The target is protein TonB from Kordiimonas.

Target sequence: MKLSTALKSALVAATALFAISSQATAADTMKSWQQALLRAVSQNQSYPRAALMREIEGKAKVRLIVAADGTITAHEVIEATGNDLLDREIPKLVAKLNPLPALPEGQTDMRIVLPLEWALQ

Starting nanobody, numbered sequentially along the chain: EVQLVESGGGLVQAGGSLRLSCAASGFSVGDVMMGWYRQAPGKQRVVVASILSDGETWYANSVKGRFTISRDNAKNTVYLQMNSLKPEDTAVYYCARVVLIGGKYRRSWGQGTQVTVSS

Predicted starting complex, target first:
Amino acid sequence: MKLSTALKSALVAATALFAISSQATAADTMKSWQQALLRAVSQNQSYPRAALMREIEGKAKVRLIVAADGTITAHEVIEATGNDLLDREIPKLVAKLNPLPALPEGQTDMRIVLPLEWALQ
Amino acid sequence: EVQLVESGGGLVQAGGSLRLSCAASGFSVGDVMMGWYRQAPGKQRVVVASILSDGETWYANSVKGRFTISRDNAKNTVYLQMNSLKPEDTAVYYCARVVLIGGKYRRSWGQGTQVTVSS
Repeated sequence: MKLSTALKSALVAATALFAISSQATAADTMKSWQQALLRAVSQNQSYPRAALMREIEGKAKVRLIVAADGTITAHEVIEATGNDLLDREIPKLVAKLNPLPALPEGQTDMRIVLPLEWALQ
Repeated sequence: EVQLVESGGGLVQAGGSLRLSCAASGFSVGDVMMGWYRQAPGKQRVVVASILSDGETWYANSVKGRFTISRDNAKNTVYLQMNSLKPEDTAVYYCARVVLIGGKYRRSWGQGTQVTVSS
């Protein structure tokens, strides 16, 4: 009686976990990949000392070309901050991001626009 | 609890001097970047001087050679010595702590002290 109850509970738990994981969609896996990108940016972006001391802030947009294996094969600065201290950080950041996690299964090379910001809160 | 209390502001004639003090509590001023900022009537708050934890300083061009930022770690206090004051220096002056929290730089402000320079 106790053993059969434990087996039923374990089977239901395994079935529920399998069913949940099999219901993931392409949109959910792409969302998870984009969150990994944002975490990588947060972990690798630097605020240059000279810019920080002068309170130089800025926003940029960078297009990344990402291969299926997560390799960043190219980048293009679509919108620079307009400040040399900050704009010099863009290629350094891209190099630190490389490689990203592999793109979700079924995805080929992807172009993504990465917004960057240097601001004090 | 982080607190910053500015003092030493007042009314002064052009060409005069003032020394502002920023008494800090809840952290050590020597461990973080500190800055002095000012906000003139109708304008944005802007940094005029900063000091890094290692003692490196920076000044805005408008105040360079006239203002000096310094700190006394034993008193946990940051100073702004303001010499050769001009009417254009009239503003509320704020002290700020600048720290890296969760991957982002954040400022904590004091309440400010008024400096008025008359001609």

All structures and outcomes here are computed predictions, and none has been checked by experiment.

## Mutant 1: position 58

The replacement is tryptophan 58 to aspartate, in the binder's CDR2, where Trp58 lies against target Met53 and Arg54. It is predicted to be damaging. No reliable bound structure emerges, but a small, charged side chain probably cannot cover the surface that the indole does. The starting sequence remains the working design.

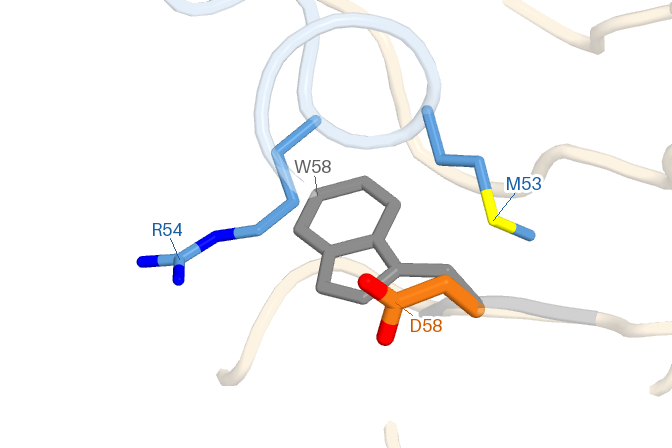
Tryptophan 58 to aspartate, overlaid on the earlier pose, with the old side chain in gray, the new one in orange and target Met53 and Arg54 in blue. In every panel, a dashed line is a polar contact in that particular model; a bond that most other predictions lack is treated as absent in the text.

## Mutant 2: position 104

In CDR3, lysine 104 to histidine alters a residue that rests on target Gln121. The change is predicted to be tolerated, without any gain, and Lys104 stays. Histidine touches Gln121 too, suggesting that this contact does not depend on lysine's charge.

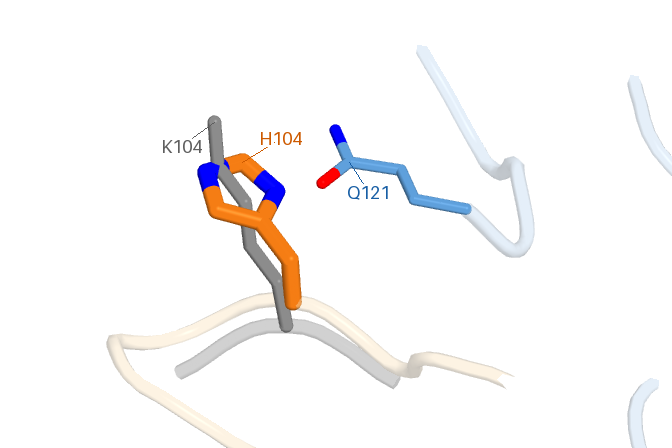
Lysine 104 to histidine, beside target Gln121.

## Mutant 3: position 33

The binder's Met33, in CDR1, contacts target Leu52 and Met53. Changing methionine 33 to isoleucine gives a mutant that scores below the working design. Its placement on the target is uncertain. Isoleucine is also hydrophobic, but its shorter, branched chain may fit this helical patch less well than flexible methionine.

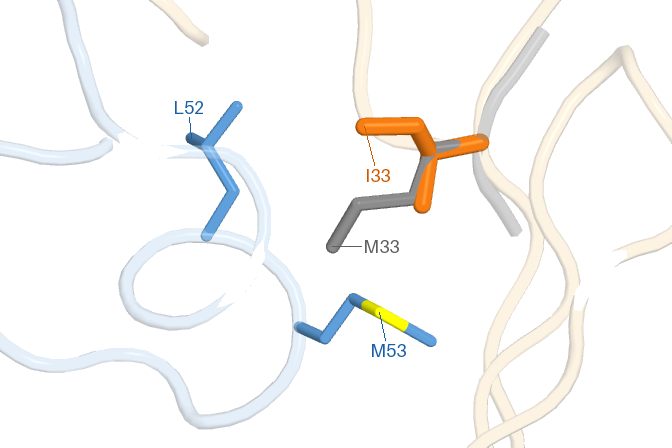
Methionine 33 to isoleucine, with target Leu52 and Met53.

## Mutant 4: position 106

This mutant changes arginine 106 to serine, at a CDR3 position that leans on target Gln121. The modelled interaction gets weaker. There is no dependable pose to explain why, though a small, flexible serine might leave this stretch of CDR3 less ordered.

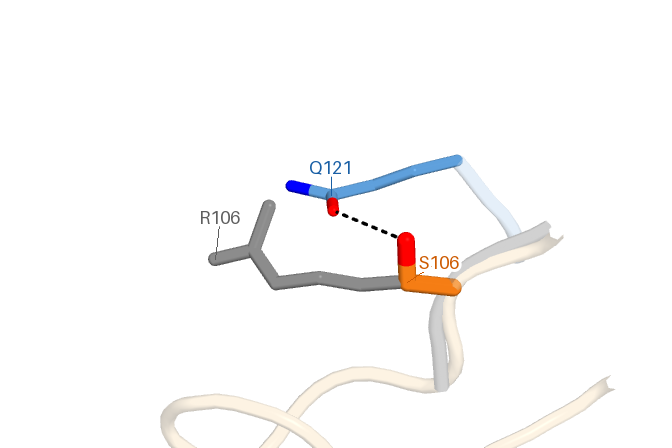
Arginine 106 to serine, near target Gln121.

## Mutant 5: position 107

Arginine 107 to lysine affects a CDR3 residue that forms a salt bridge with target Glu55 and packs against Glu55 and Leu120. Arg107 also hydrogen bonds to the Leu120 backbone, while its main chain pairs with that of target Gln121. The mutant is predicted to bind more weakly. Its contacts cannot be assigned, but charge alone seems insufficient: lysine lacks the flat guanidinium group that lets arginine engage several partners at once.

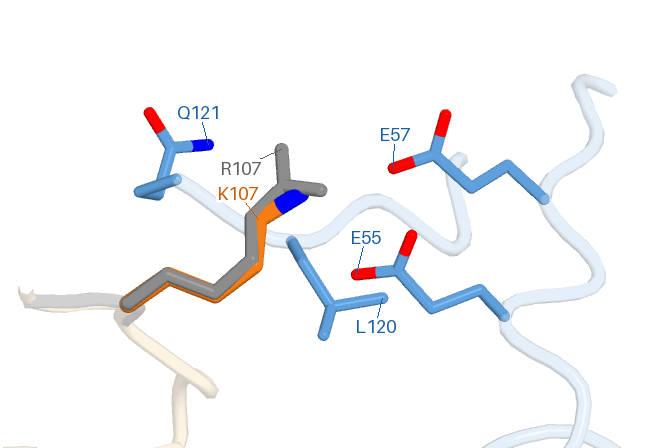
Arginine 107 to lysine, overlaid on the earlier pose, with target Glu55, Glu57, Leu120 and Gln121.

## Mutant 6: position 107

Arginine 107 to valine puts a short hydrophobic side chain where the binder meets target Glu55, Leu120 and Gln121. This is computed to be highly unfavorable, and no convincing complex is obtained. Valine can provide neither the salt bridge nor a side-chain hydrogen bond, which probably accounts for the large drop.

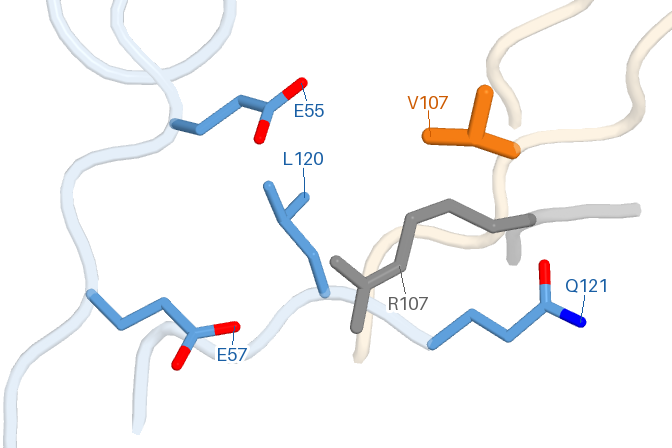
Arginine 107 to valine, with target Glu55, Glu57, Leu120 and Gln121.

## Mutant 7: position 105

The ring of binder Tyr105, in CDR3, sits against target Tyr47 and Leu52, and its backbone hydrogen bonds to that of Gln121. With tyrosine 105 to leucine, the mutant scores far below the working design. The binding geometry is unresolved, but leucine may lack the broad, flat face that suits these target side chains.

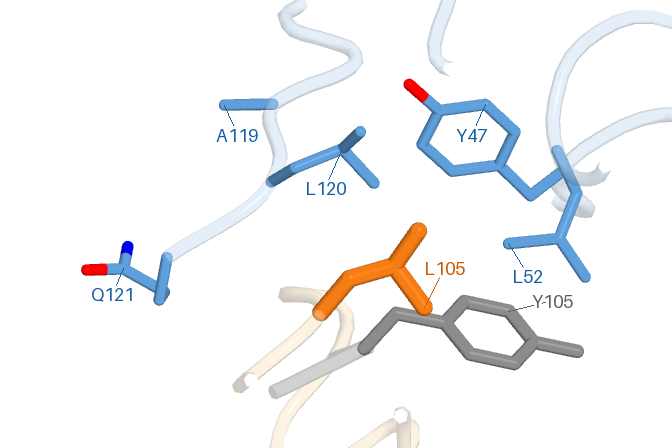
Tyrosine 105 to leucine, among target Tyr47, Leu52, Ala119, Leu120 and Gln121.

## Mutant 8: position 105

Tyrosine 105 to tryptophan changes the same binder residue, which faces target Tyr47 and Leu52. The replacement is predicted to be advantageous, and this mutant becomes the working design. Trp105 keeps those contacts and the backbone hydrogen bond with target Gln121, and it also reaches Leu120. The larger ring probably fills the space between the target's helix and neighboring loops more completely.

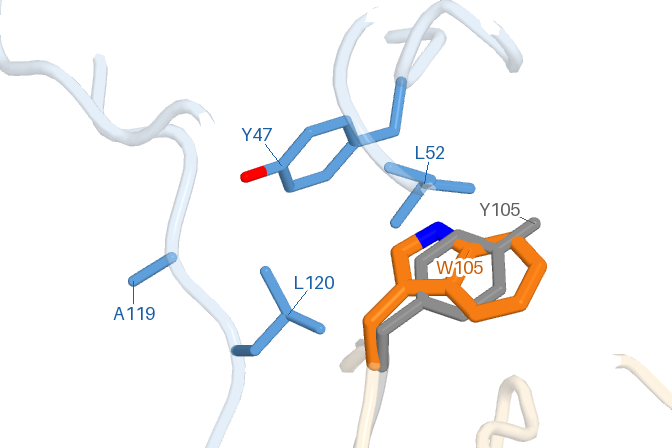
Tyrosine 105 to tryptophan, among target Tyr47, Leu52, Ala119 and Leu120.

## Mutant 9: position 50

In CDR2, Ser50 touches target Met53 and hydrogen bonds to its backbone. On changing serine 50 to glycine, the modelled interaction gets much weaker. No pose can be trusted for this mutant. The likely cost is the missing side-chain hydrogen bond, perhaps compounded by glycine's flexibility.

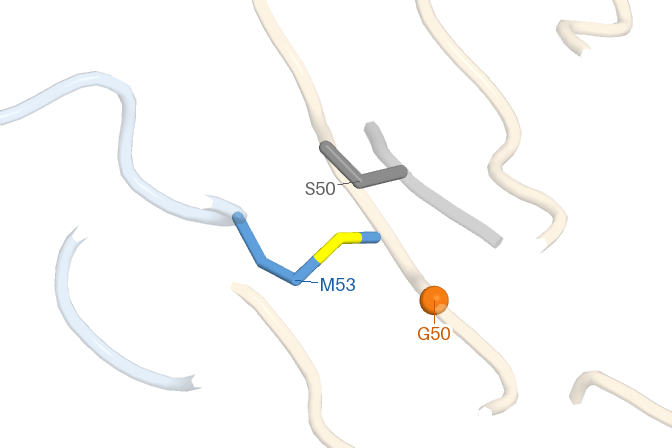
Serine 50 to glycine, next to target Met53.

## Mutant 10: position 107

The replacement is arginine 107 to methionine, at the binder residue that pairs with target Glu55 and bonds to the backbone at Leu120 and Gln121. It is predicted to be severely damaging, and the bound arrangement is unclear. Methionine offers much of arginine's length without its charge or hydrogen bond donors, so packing alone appears inadequate.

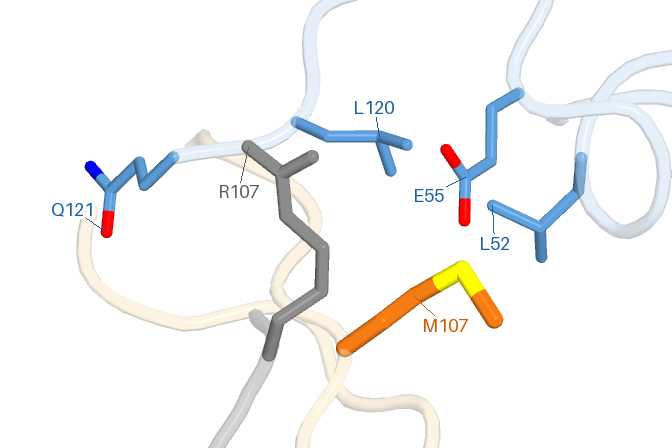
Arginine 107 to methionine, with target Leu52, Glu55, Leu120 and Gln121.

## Mutant 11: position 106

Arginine 106 to threonine revisits a CDR3 residue that lies against target Gln121. The mutant scores above the working design and takes its place, carrying both Trp105 and Thr106. Threonine only grazes Gln121, but neighboring binder Arg107 gains a hydrogen bond to the Gln121 backbone. Since serine is unfavorable here, threonine's branched side chain may be what matters, steadying an extended backbone that positions its neighbors.

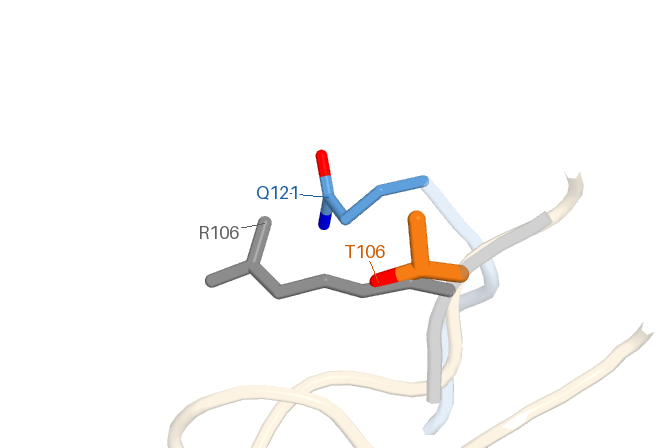
Arginine 106 to threonine, near target Gln121.

## Mutant 12: position 54

The binder's Asp54, in CDR2, makes a salt bridge with target Arg49. Aspartate 54 to tyrosine is predicted to be tolerated, scoring about level with the working design, and is not carried forward. Tyr54 has no consistent contact with the target, and binder Glu56 loses its own salt bridge to Arg49. Meanwhile, binder Trp105 picks up contact with Arg49 and gives up target Leu120. Either the salt bridges contribute little or the rearrangement offsets their loss.

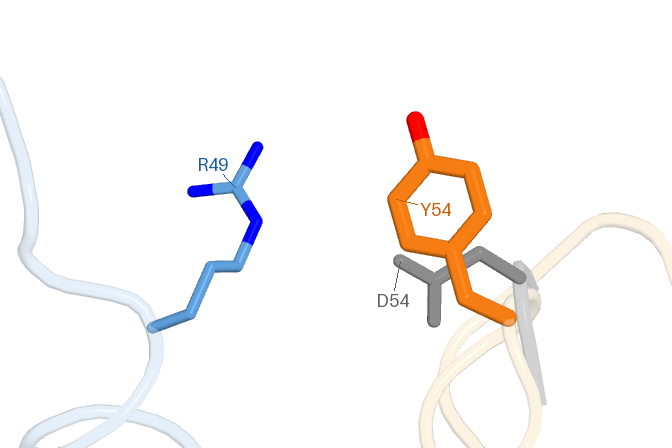
Aspartate 54 to tyrosine, with target Arg49.

## Mutant 13: position 107

In the working design, Arg107 packs against target Glu55 and Leu120, forms the salt bridge with Glu55 and hydrogen bonds to the Gln121 backbone. Arginine 107 to histidine is computed to be strongly unfavorable. The new contacts are uncertain, but histidine is shorter and mostly uncharged at neutral pH, so it probably cannot link the acid to the target backbone.

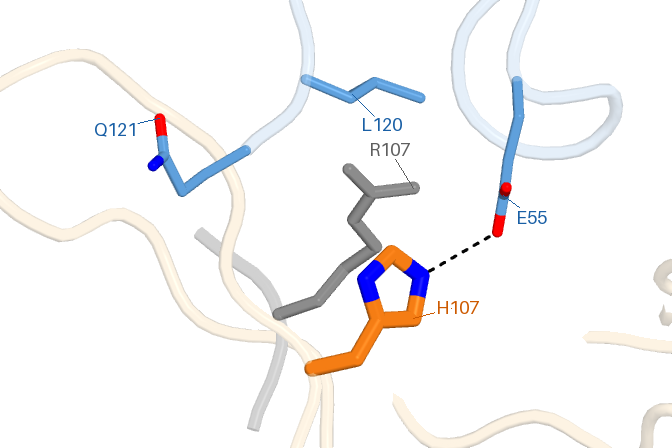
Arginine 107 to histidine, with target Glu55, Leu120 and Gln121.

## Mutant 14: position 105

Tryptophan 105 to phenylalanine exchanges the binder ring that contacts target Tyr47, Leu52 and Leu120. The mutant is predicted to bind far more weakly. Phe105 nevertheless keeps those partners and the backbone bond with Gln121, and it adds target Leu7 and Ser9, so the contacts do not explain the result. Ring size may matter, as may the polar group that tyrosine and tryptophan each carry.

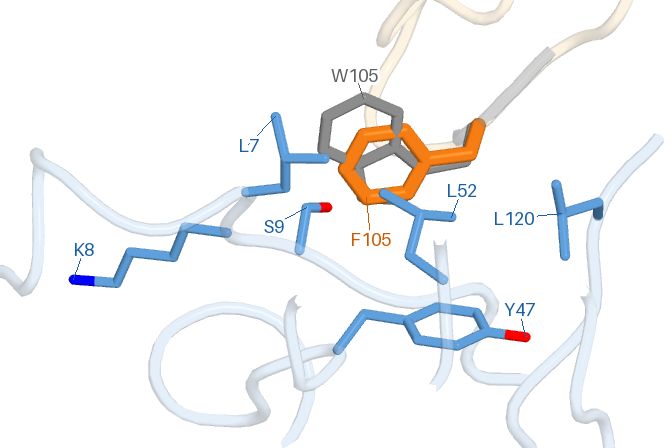
Tryptophan 105 to phenylalanine, with the earlier binder overlaid on the new pose, among target Leu7, Lys8, Ser9, Tyr47, Leu52 and Leu120.

## Mutant 15: position 50

Serine 50 to lysine changes the CDR2 residue that touches target Met53 and bonds to its backbone. The modelled interaction gets stronger, and Lys50 joins the working design. Lysine hydrogen bonds to the backbones of target Leu52 and Met53, packs along Met53 and Glu55, and forms a salt bridge with Glu55. Its positive tip probably suits both the acid and the exposed carbonyls at the end of the target helix.

Nearby packing also shifts. Binder Glu56 gains contact with target Met53, while binder Met33, Val47 and Arg107 lose their packing against target Met53, Arg54 and Glu55, respectively.

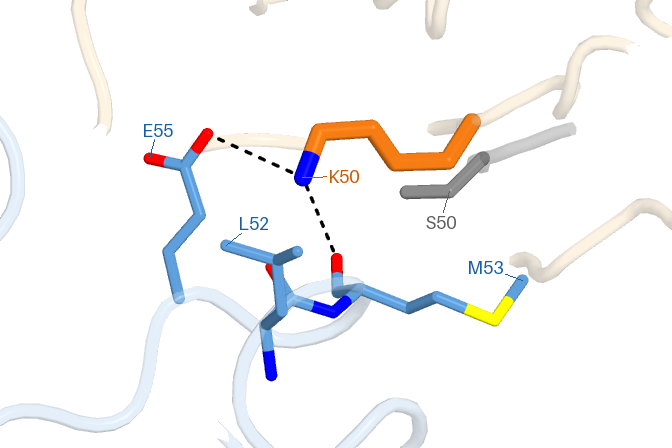
Serine 50 to lysine, with target Leu52, Met53 and Glu55.

## Mutant 16: position 107

With Lys50 present, binder Arg107 still pairs with target Glu55, touches Leu120 and bonds to the backbone at Leu120 and Gln121. Changing arginine 107 to asparagine yields a mutant that scores far below the working design. It has no well-defined pose. Asparagine can donate hydrogen bonds but is short and neutral, and Lys50 apparently cannot stand in for the missing arginine.

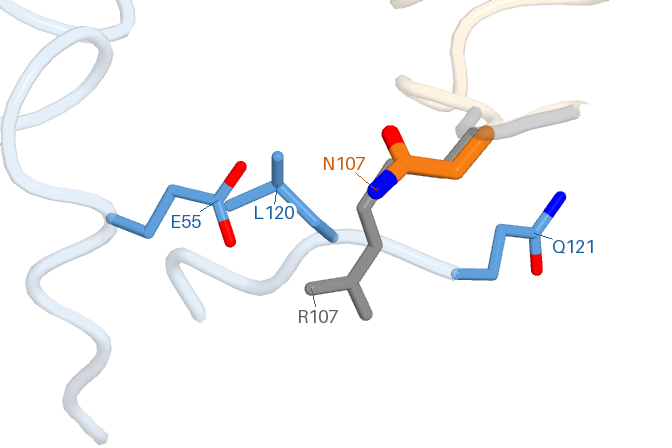
Arginine 107 to asparagine, overlaid on the earlier pose, with target Glu55, Leu120 and Gln121.

## Final design and what the predictions favor

The best design in the series is mutant 15, which combines serine 50 to lysine, tyrosine 105 to tryptophan and arginine 106 to threonine. It scores far above the starting nanobody, and its interface is predicted with moderate confidence.

Final sequence: EVQLVESGGGLVQAGGSLRLSCAASGFSVGDVMMGWYRQAPGKQRVVVAKILSDGETWYANSVKGRFTISRDNAKNTVYLQMNSLKPEDTAVYYCARVVLIGGKWTRSWGQGTQVTVSS

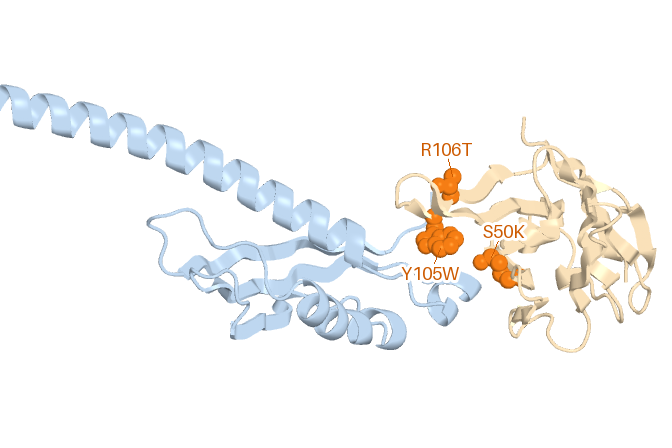
The whole final complex, with the target in pale blue, the binder in pale orange and the side chains that differ from the start as orange spheres.

The predictions favor long, positively charged binder side chains that reach both target Glu55 and the nearby target backbone. That means lysine at position 50 and arginine at 107, where every alternative tried is damaging, even lysine. Framework Tyr37 also hydrogen bonds to Glu55, though its importance is untested.

Against target Tyr47, Leu52 and Leu120, they favor tryptophan at binder position 105, ahead of tyrosine, with threonine beside it at 106, possibly for backbone shape. Along the target helix, they favor keeping binder Met33 on Leu52 and binder Trp58 over Met53 and Arg54.

Binder positions 54 and 104 look more permissive, although each is judged on a single replacement. Besides any of the tested changes to Arg107, the predictions argue against isoleucine at 33, glycine at 50, aspartate at 58, leucine or phenylalanine at 105, and serine at 106.